A binder for this site on the HPt domain-containing protein from Algimonas has to cover a greasy helical surface while accommodating the charged and polar side chains around it. Burying hydrocarbon tends to pay, but a polar group stripped of water needs a new partner. All structures and outcomes here are computed, not measured.

Target: MSERQIDFDHLNKYVGGDVALTREIFGLFVHQTEMWGRGLDPASDDDVWESVTHSLKGSAKAVGAVNLATLCEAAEALVGDKRRMGARDVAVQNIEFAIEQIRTEIQRWEHAQSLKDLRGE

Starting nanobody: QVQLQESGGGLVQAGGSLRLSCAGSGRTDSILLNAWFRQAPGKEREFVSSIIVDDGSTVYRDSVKGRFTIARDNAANAVYLQMNSLKPEDTAVYYCAALLGEDFRFYWGQGTQVTVSS

Structure prediction before any mutation:
Amino acid sequence: MSERQIDFDHLNKYVGGDVALTREIFGLFVHQTEMWGRGLDPASDDDVWESVTHSLKGSAKAVGAVNLATLCEAAEALVGDKRRMGARDVAVQNIEFAIEQIRTEIQRWEHAQSLKDLRGE
Amino acid sequence: QVQLQESGGGLVQAGGSLRLSCAGSGRTDSILLNAWFRQAPGKEREFVSSIIVDDGSTVYRDSVKGRFTIARDNAANAVYLQMNSLKPEDTAVYYCAALLGEDFRFYWGQGTQVTVSS
Repeated sequence: MSERQIDFDHLNKYVGGDVALTREIFGLFVHQTEMWGRGLDPASDDDVWESVTHSLKGSAKAVGAVNLATLCEAAEALVGDKRRMGARDVAVQNIEFAIEQIRTEIQRWEHAQSLKDLRGE
Repeated sequence: QVQLQESGGGLVQAGGSLRLSCAGSGRTDSILLNAWFRQAPGKEREFVSSIIVDDGSTVYRDSVKGRFTIARDNAANAVYLQMNSLKPEDTAVYYCAALLGEDFRFYWGQGTQVTVSS
């Protein structure tokens, strides 16, 4: 059984199962993670690193992406004395992979909606 | 944090029109999307319409397409819902909502009652 990255029960509290609004929310999520992902740089000053990882954590929580939120929270702590050589590089790799898993799940959802359209909508 | 305030609700006869307004204040620079929801007594809250701040694209619930129009005044941080050809089924409390990019959460106004009589 595949591990789900998106918590649709959580998301449906906002969208009420509306397909068009769900599509808009997913589009906004993809855009936000592309924008903040460009700023996800291990060499960043602590303030920038914290801001970017905090914003990605927020985006993850909004769609119930618990794995991504956990990774972003752990990454957010990699500042000051806890900024170990190589730790941010690993965090970036893990966060980028988790985002791609979510994007794949969104694409599967889009495909399912397109099949419904072809059958009679 | 953003605060939203609806106005423009009221009693109207079937076939009539109303225009709802939603004024936003606070950290409105981070709003990604504005929306209208509605909730009739004993029913779940349902989506009505939305508009994306950056490009103005709109979405409508099927049952209101062609009758309702959402618009946003970016300078005033205000959102409007023009409701034409109203039906008794449109009777509900209408809520203005904003999705903020900084925490990716919906923020809601207090709601305004719309009542459509036969």

Numbering is sequential along each chain, with no antibody scheme. Edits are always on the binder, and the starting design is the first running best.

The first variant is L32A+S50D. In CDR1, L32 rests against target L28 and Q32, while S50 in CDR2 hydrogen-bonds to target E24. Predicted affinity is lower, and no reliable pose emerges. Alanine probably gives up packing and aspartate may repel E24, though the effects can't be separated.

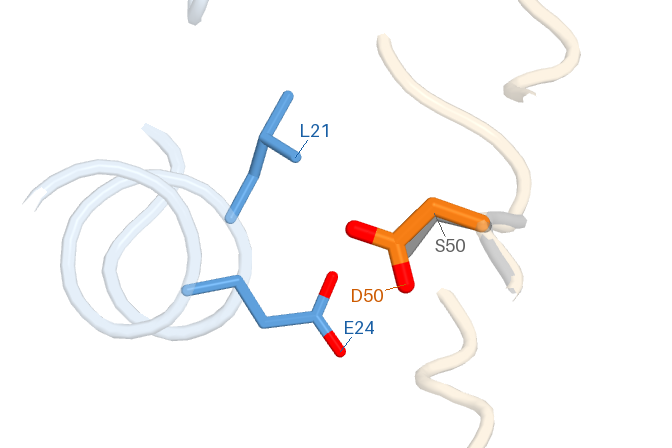
S50D overlaid on the earlier pose, with the old side chain gray, the new one orange, and target L21 and E24 blue. Throughout, dashed lines are the polar contacts of just the one model drawn; some don't hold up in repeat predictions, and the text doesn't count them.

G101D+D103I changes CDR3 residues that graze target Q32 and G58, respectively. This lowers predicted affinity and leaves the binding mode uncertain. Such light contacts don't explain the loss.

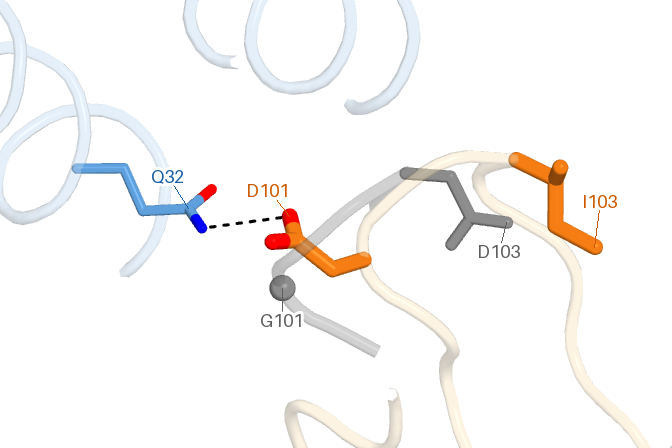
G101D+D103I beside target Q32.

S50L+F106S replaces the serine bonded to target E24 and a CDR3 ring lying against target Y14 and I25. The variant has lower predicted affinity and can't be placed with confidence. Losing either the hydrogen bond or the aromatic packing could be responsible.

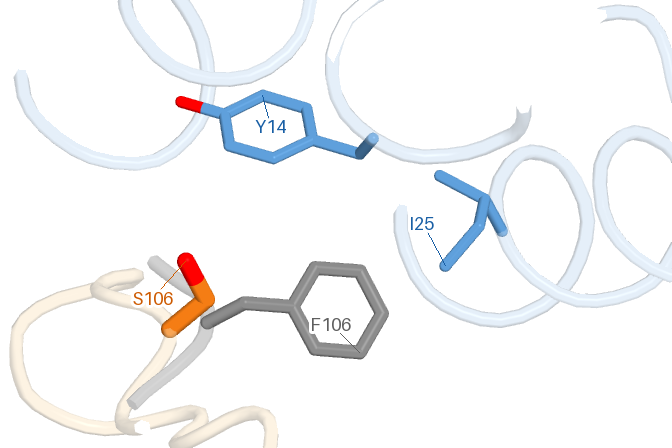
F106S overlaid on the earlier pose, with target Y14 and I25.

In T58I+G101S, the CDR2 threonine has no lasting target contact, and the glycine brushes target Q32. Predicted affinity is essentially unchanged, so the starting design stays. I58 finds no partner, S101 still only brushes Q32, and binder S50 loses its bond to target E24.

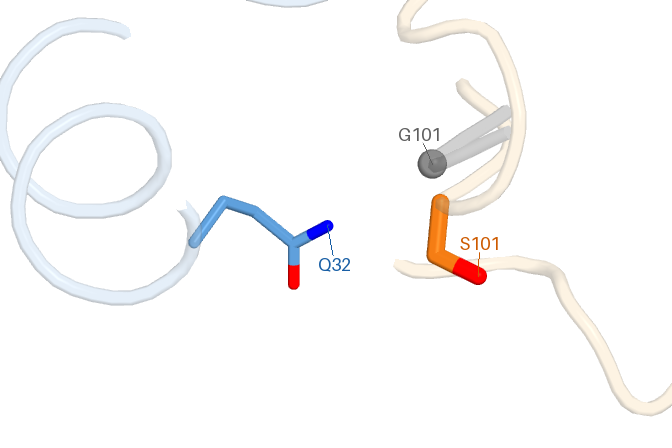
G101S beside target Q32.

S57R+V59T edits CDR2, where S57 has no steady contact and V59 leans on target E24. Predicted affinity is higher, making this the running best. R57 forms a salt bridge with E24, while T59 hydrogen-bonds to it and sits against target A20. Together they seem to serve the carboxylate better than the bond from binder S50, which disappears.

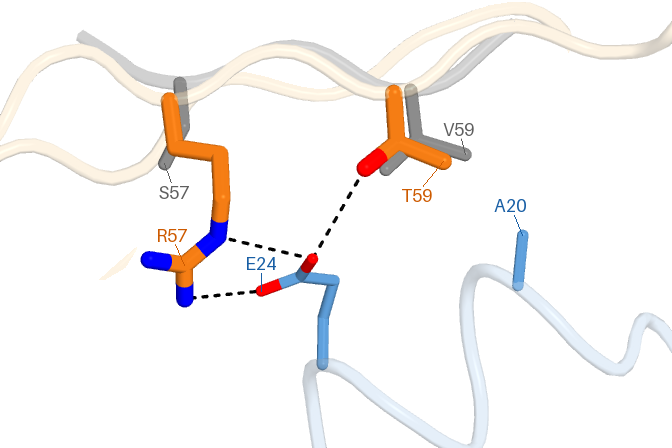
S57R+V59T with target A20 and E24.

Next comes I52P+G101E. In the running best, I52 of CDR2 contacts target E24 and L28, and G101 makes a backbone hydrogen bond with target Q32. Predicted affinity is much lower, with no dependable pose. Proline may distort CDR2, and glutamate may fit poorly where glycine sat.

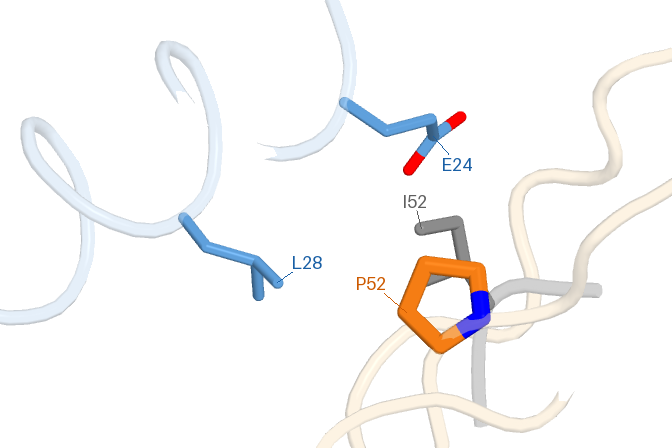
I52P with target E24 and L28.

I52N+F104M changes the same isoleucine along with CDR3's F104, which nestles among target L28, F29, Q32, S59 and A62. The pair gives higher predicted affinity and is carried forward. N52 hydrogen-bonds to target E24, and M104 keeps the ring's partners. A polar amide plausibly suits the acid, and flexible methionine may settle better between the helices, but neither edit is tested alone.

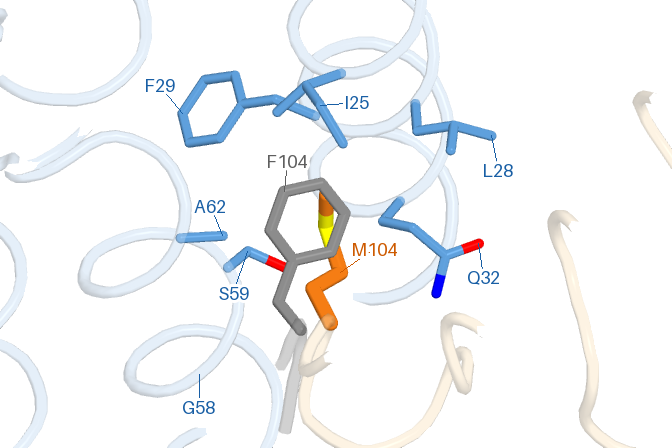
F104M among target I25, L28, F29, Q32, G58, S59 and A62.

L33R+M104I alters a CDR1 leucine lying against target E24 and the methionine in that patch around target F29. Predicted affinity ends up far lower, and the pose is unresolved. Arginine may be too long here despite its complementary charge, or isoleucine's branching may cost it methionine's reach.

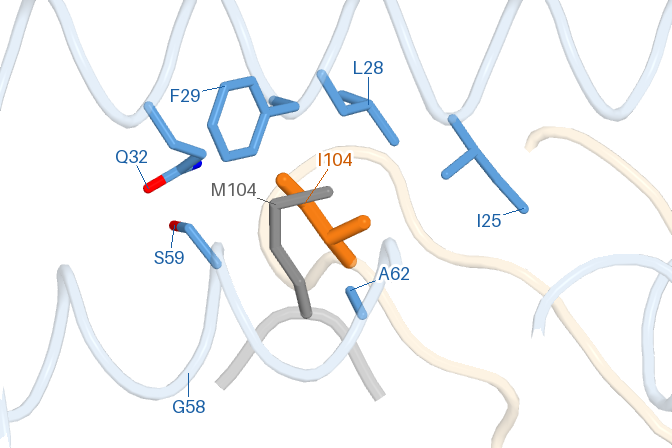
M104I among target I25, L28, F29, Q32, G58, S59 and A62.

With N52K+E102Q, the contacts at stake are N52's bond to target E24 and a backbone hydrogen bond between CDR3's E102 and target S55. The result is much lower predicted affinity. K52 only skims E24, and Q102 only skims target H54 and S55. Binder G101 also loses its bond to target Q32, and M104 its packing on target F29, suggesting that CDR3 shifts.

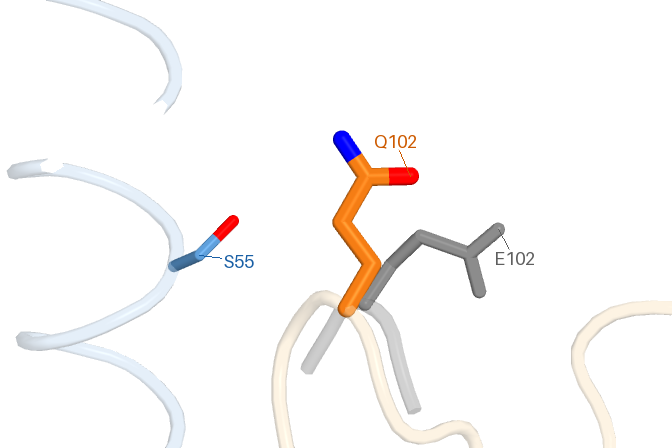
E102Q beside target S55.

L33V+F106G replaces the leucine against target E24 and the ring against target Y14 and I25. Predicted affinity is far lower, without a trustworthy pose. Both edits remove hydrophobic surface, and glycine may also loosen CDR3.

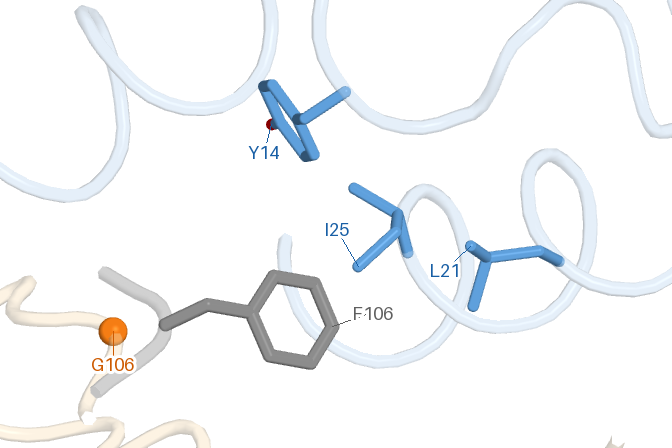
F106G overlaid on the earlier pose, with target Y14, L21 and I25.

N52E+E102Y returns to the residues bonded to target E24 and S55. Here predicted affinity is much lower, and the binder's placement is unclear. Repulsion between the new glutamate and E24 is a likely cause, though tyrosine's bulk could contribute.

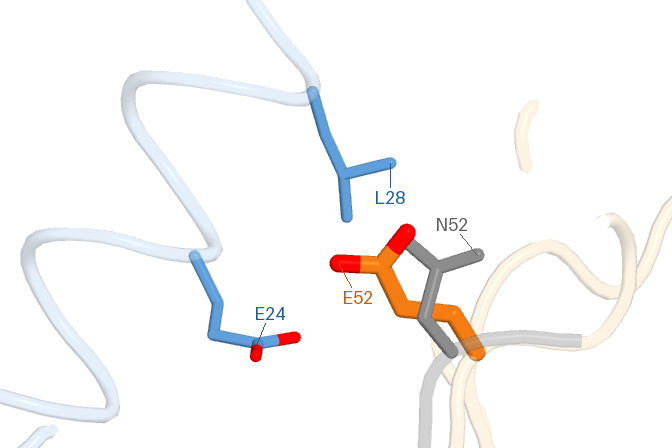
N52E with target E24 and L28.

In L32W+L99I, L32 covers target L28 and Q32, while CDR3's L99 just reaches target I25 and L28. Much lower predicted affinity follows, with no settled pose. Tryptophan may crowd the helix, and branching nearer the backbone may be awkward at position 99.

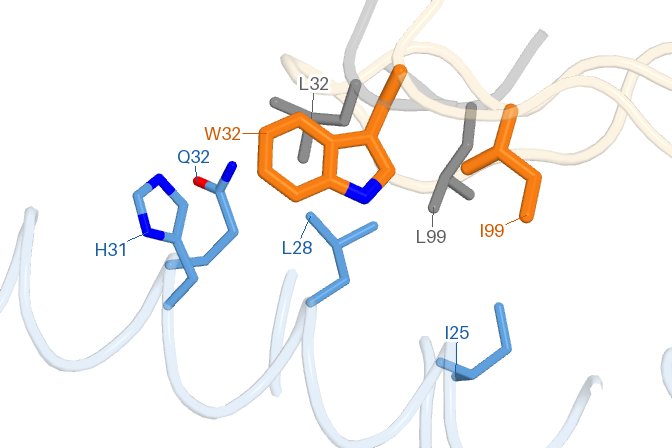
L32W+L99I with target I25, L28, H31 and Q32.

N52T+M104F swaps the amide bonded to target E24 for a hydroxyl and restores phenylalanine where methionine meets the patch around target F29. Predicted affinity is far lower. F104 has the same partners as M104, whereas T52 hardly reaches E24. That points toward the lost hydrogen bond, without excluding a poorer fit of the ring.

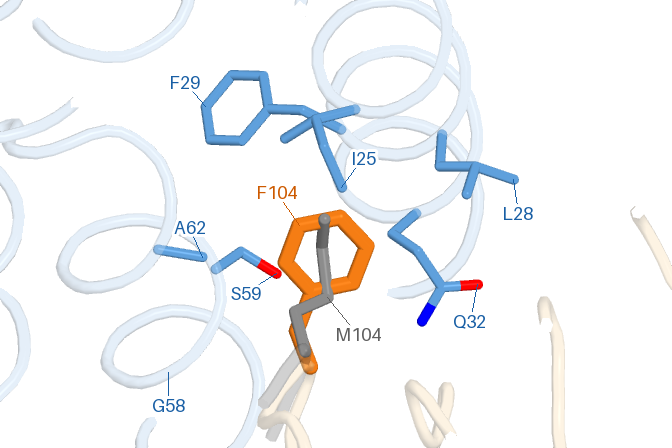
M104F among target I25, L28, F29, Q32, G58, S59 and A62.

D103E+F106I lengthens an acid in light contact with target G58 and S59 and replaces the ring on target Y14 and I25. This variant comes out much lower in predicted affinity, with no convincing pose. Isoleucine may not reproduce the ring's broad, flat surface, or the longer acid may disturb the loop.

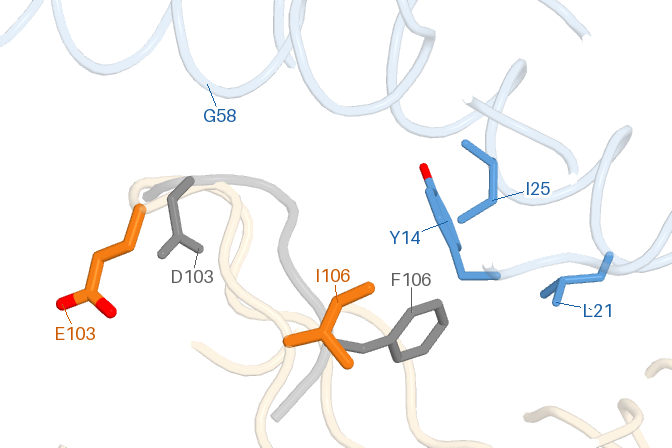
D103E+F106I overlaid on the earlier pose, with target Y14, L21, I25 and G58.

L99M+G101S changes the leucine grazing target I25 and L28 and the glycine whose backbone bonds to target Q32. Predicted affinity is higher, and this becomes the running best. M99 packs against I25, which binder F106 gives up. S101 makes backbone hydrogen bonds with target Q32 and W36, plus another hydrogen bond to Q32. Since G101S brought no gain alongside T58I, its value may depend on M99 or the edits adopted in between.

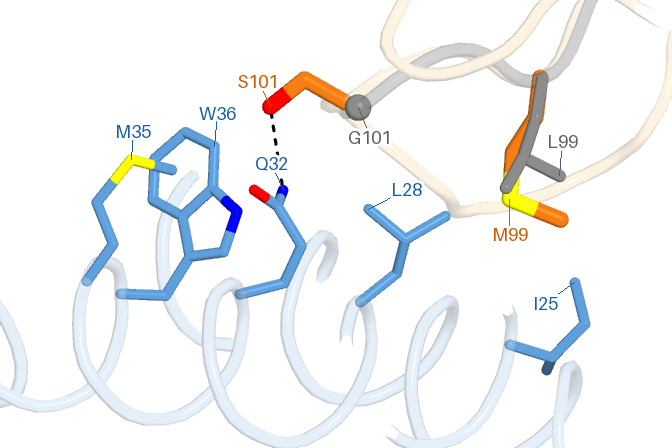
L99M+G101S with target I25, L28, Q32, M35 and W36.

L33Y+D103T replaces the leucine now resting on target E24 and L28 and the aspartate skirting target G58 and S59. Predicted affinity is much lower, and no pose is reliable. Tyrosine may overfill the space at position 33, although threonine could also reshape CDR3.

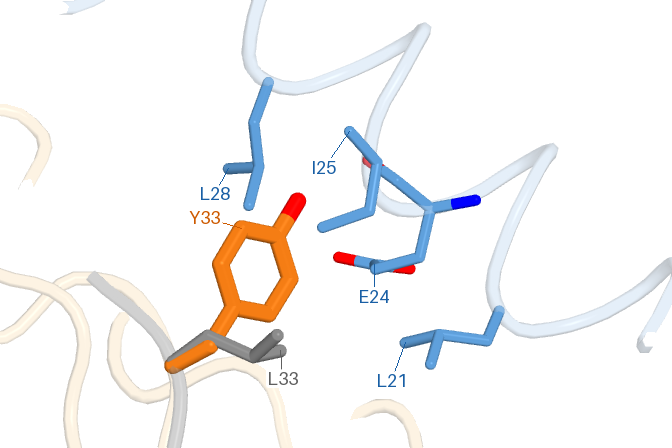
L33Y overlaid on the earlier pose, with target L21, E24, I25 and L28.

The best design overall carries I52N+S57R+V59T+L99M+G101S+F104M. Its predicted affinity is much higher than the starting nanobody's, and its interface is modelled with moderate confidence.

Final sequence: QVQLQESGGGLVQAGGSLRLSCAGSGRTDSILLNAWFRQAPGKEREFVSSINVDDGRTTYRDSVKGRFTIARDNAANAVYLQMNSLKPEDTAVYYCAAMLSEDMRFYWGQGTQVTVSS

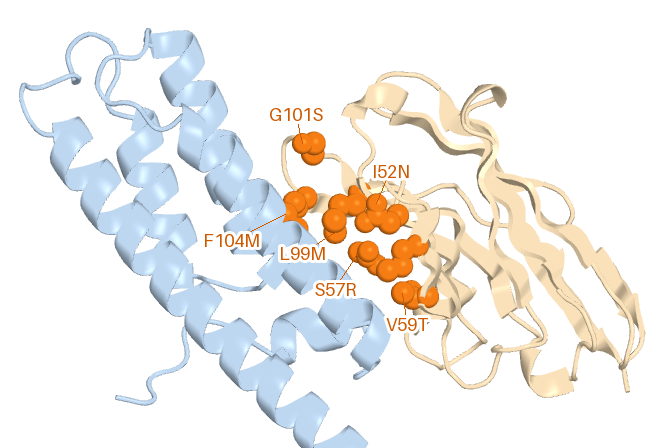
The final complex, with the target pale blue, the binder pale orange, and side chains that differ from the start as orange spheres.

Against this target, the predictions favor well-fitted hydrophobic packing flanked by precisely placed polar groups. Flexible, nonpolar M104 occupies the patch formed by target L28, F29, Q32, S59 and A62, while M99 covers target I25. Binder L32 and L33 supply medium-sized aliphatic side chains over target L28, and framework F37 and F47, never edited, cover target L21 and its neighbors.

On the polar side, the predictions favor meeting target E24 with a neutral amide at binder position 52 and arginine at 57, with T59 against target A20. In CDR3, a small polar residue at 101 engages target Q32 and W36, and E102 keeps a backbone bond to target S55.

Because the edits come in pairs, the warnings are tentative. The predictions argue against acids at binder positions 50, 52 and 101, proline at 52, resizing L32 or L33, and isoleucine at 99 or 104. Positive charge near target E24 is not enough by itself, as the variants with R33 and K52 suggest. They also favor leaving binder D103 and F106 alone: neither is a main contact in the final model, yet every variant that replaces either has lower predicted affinity.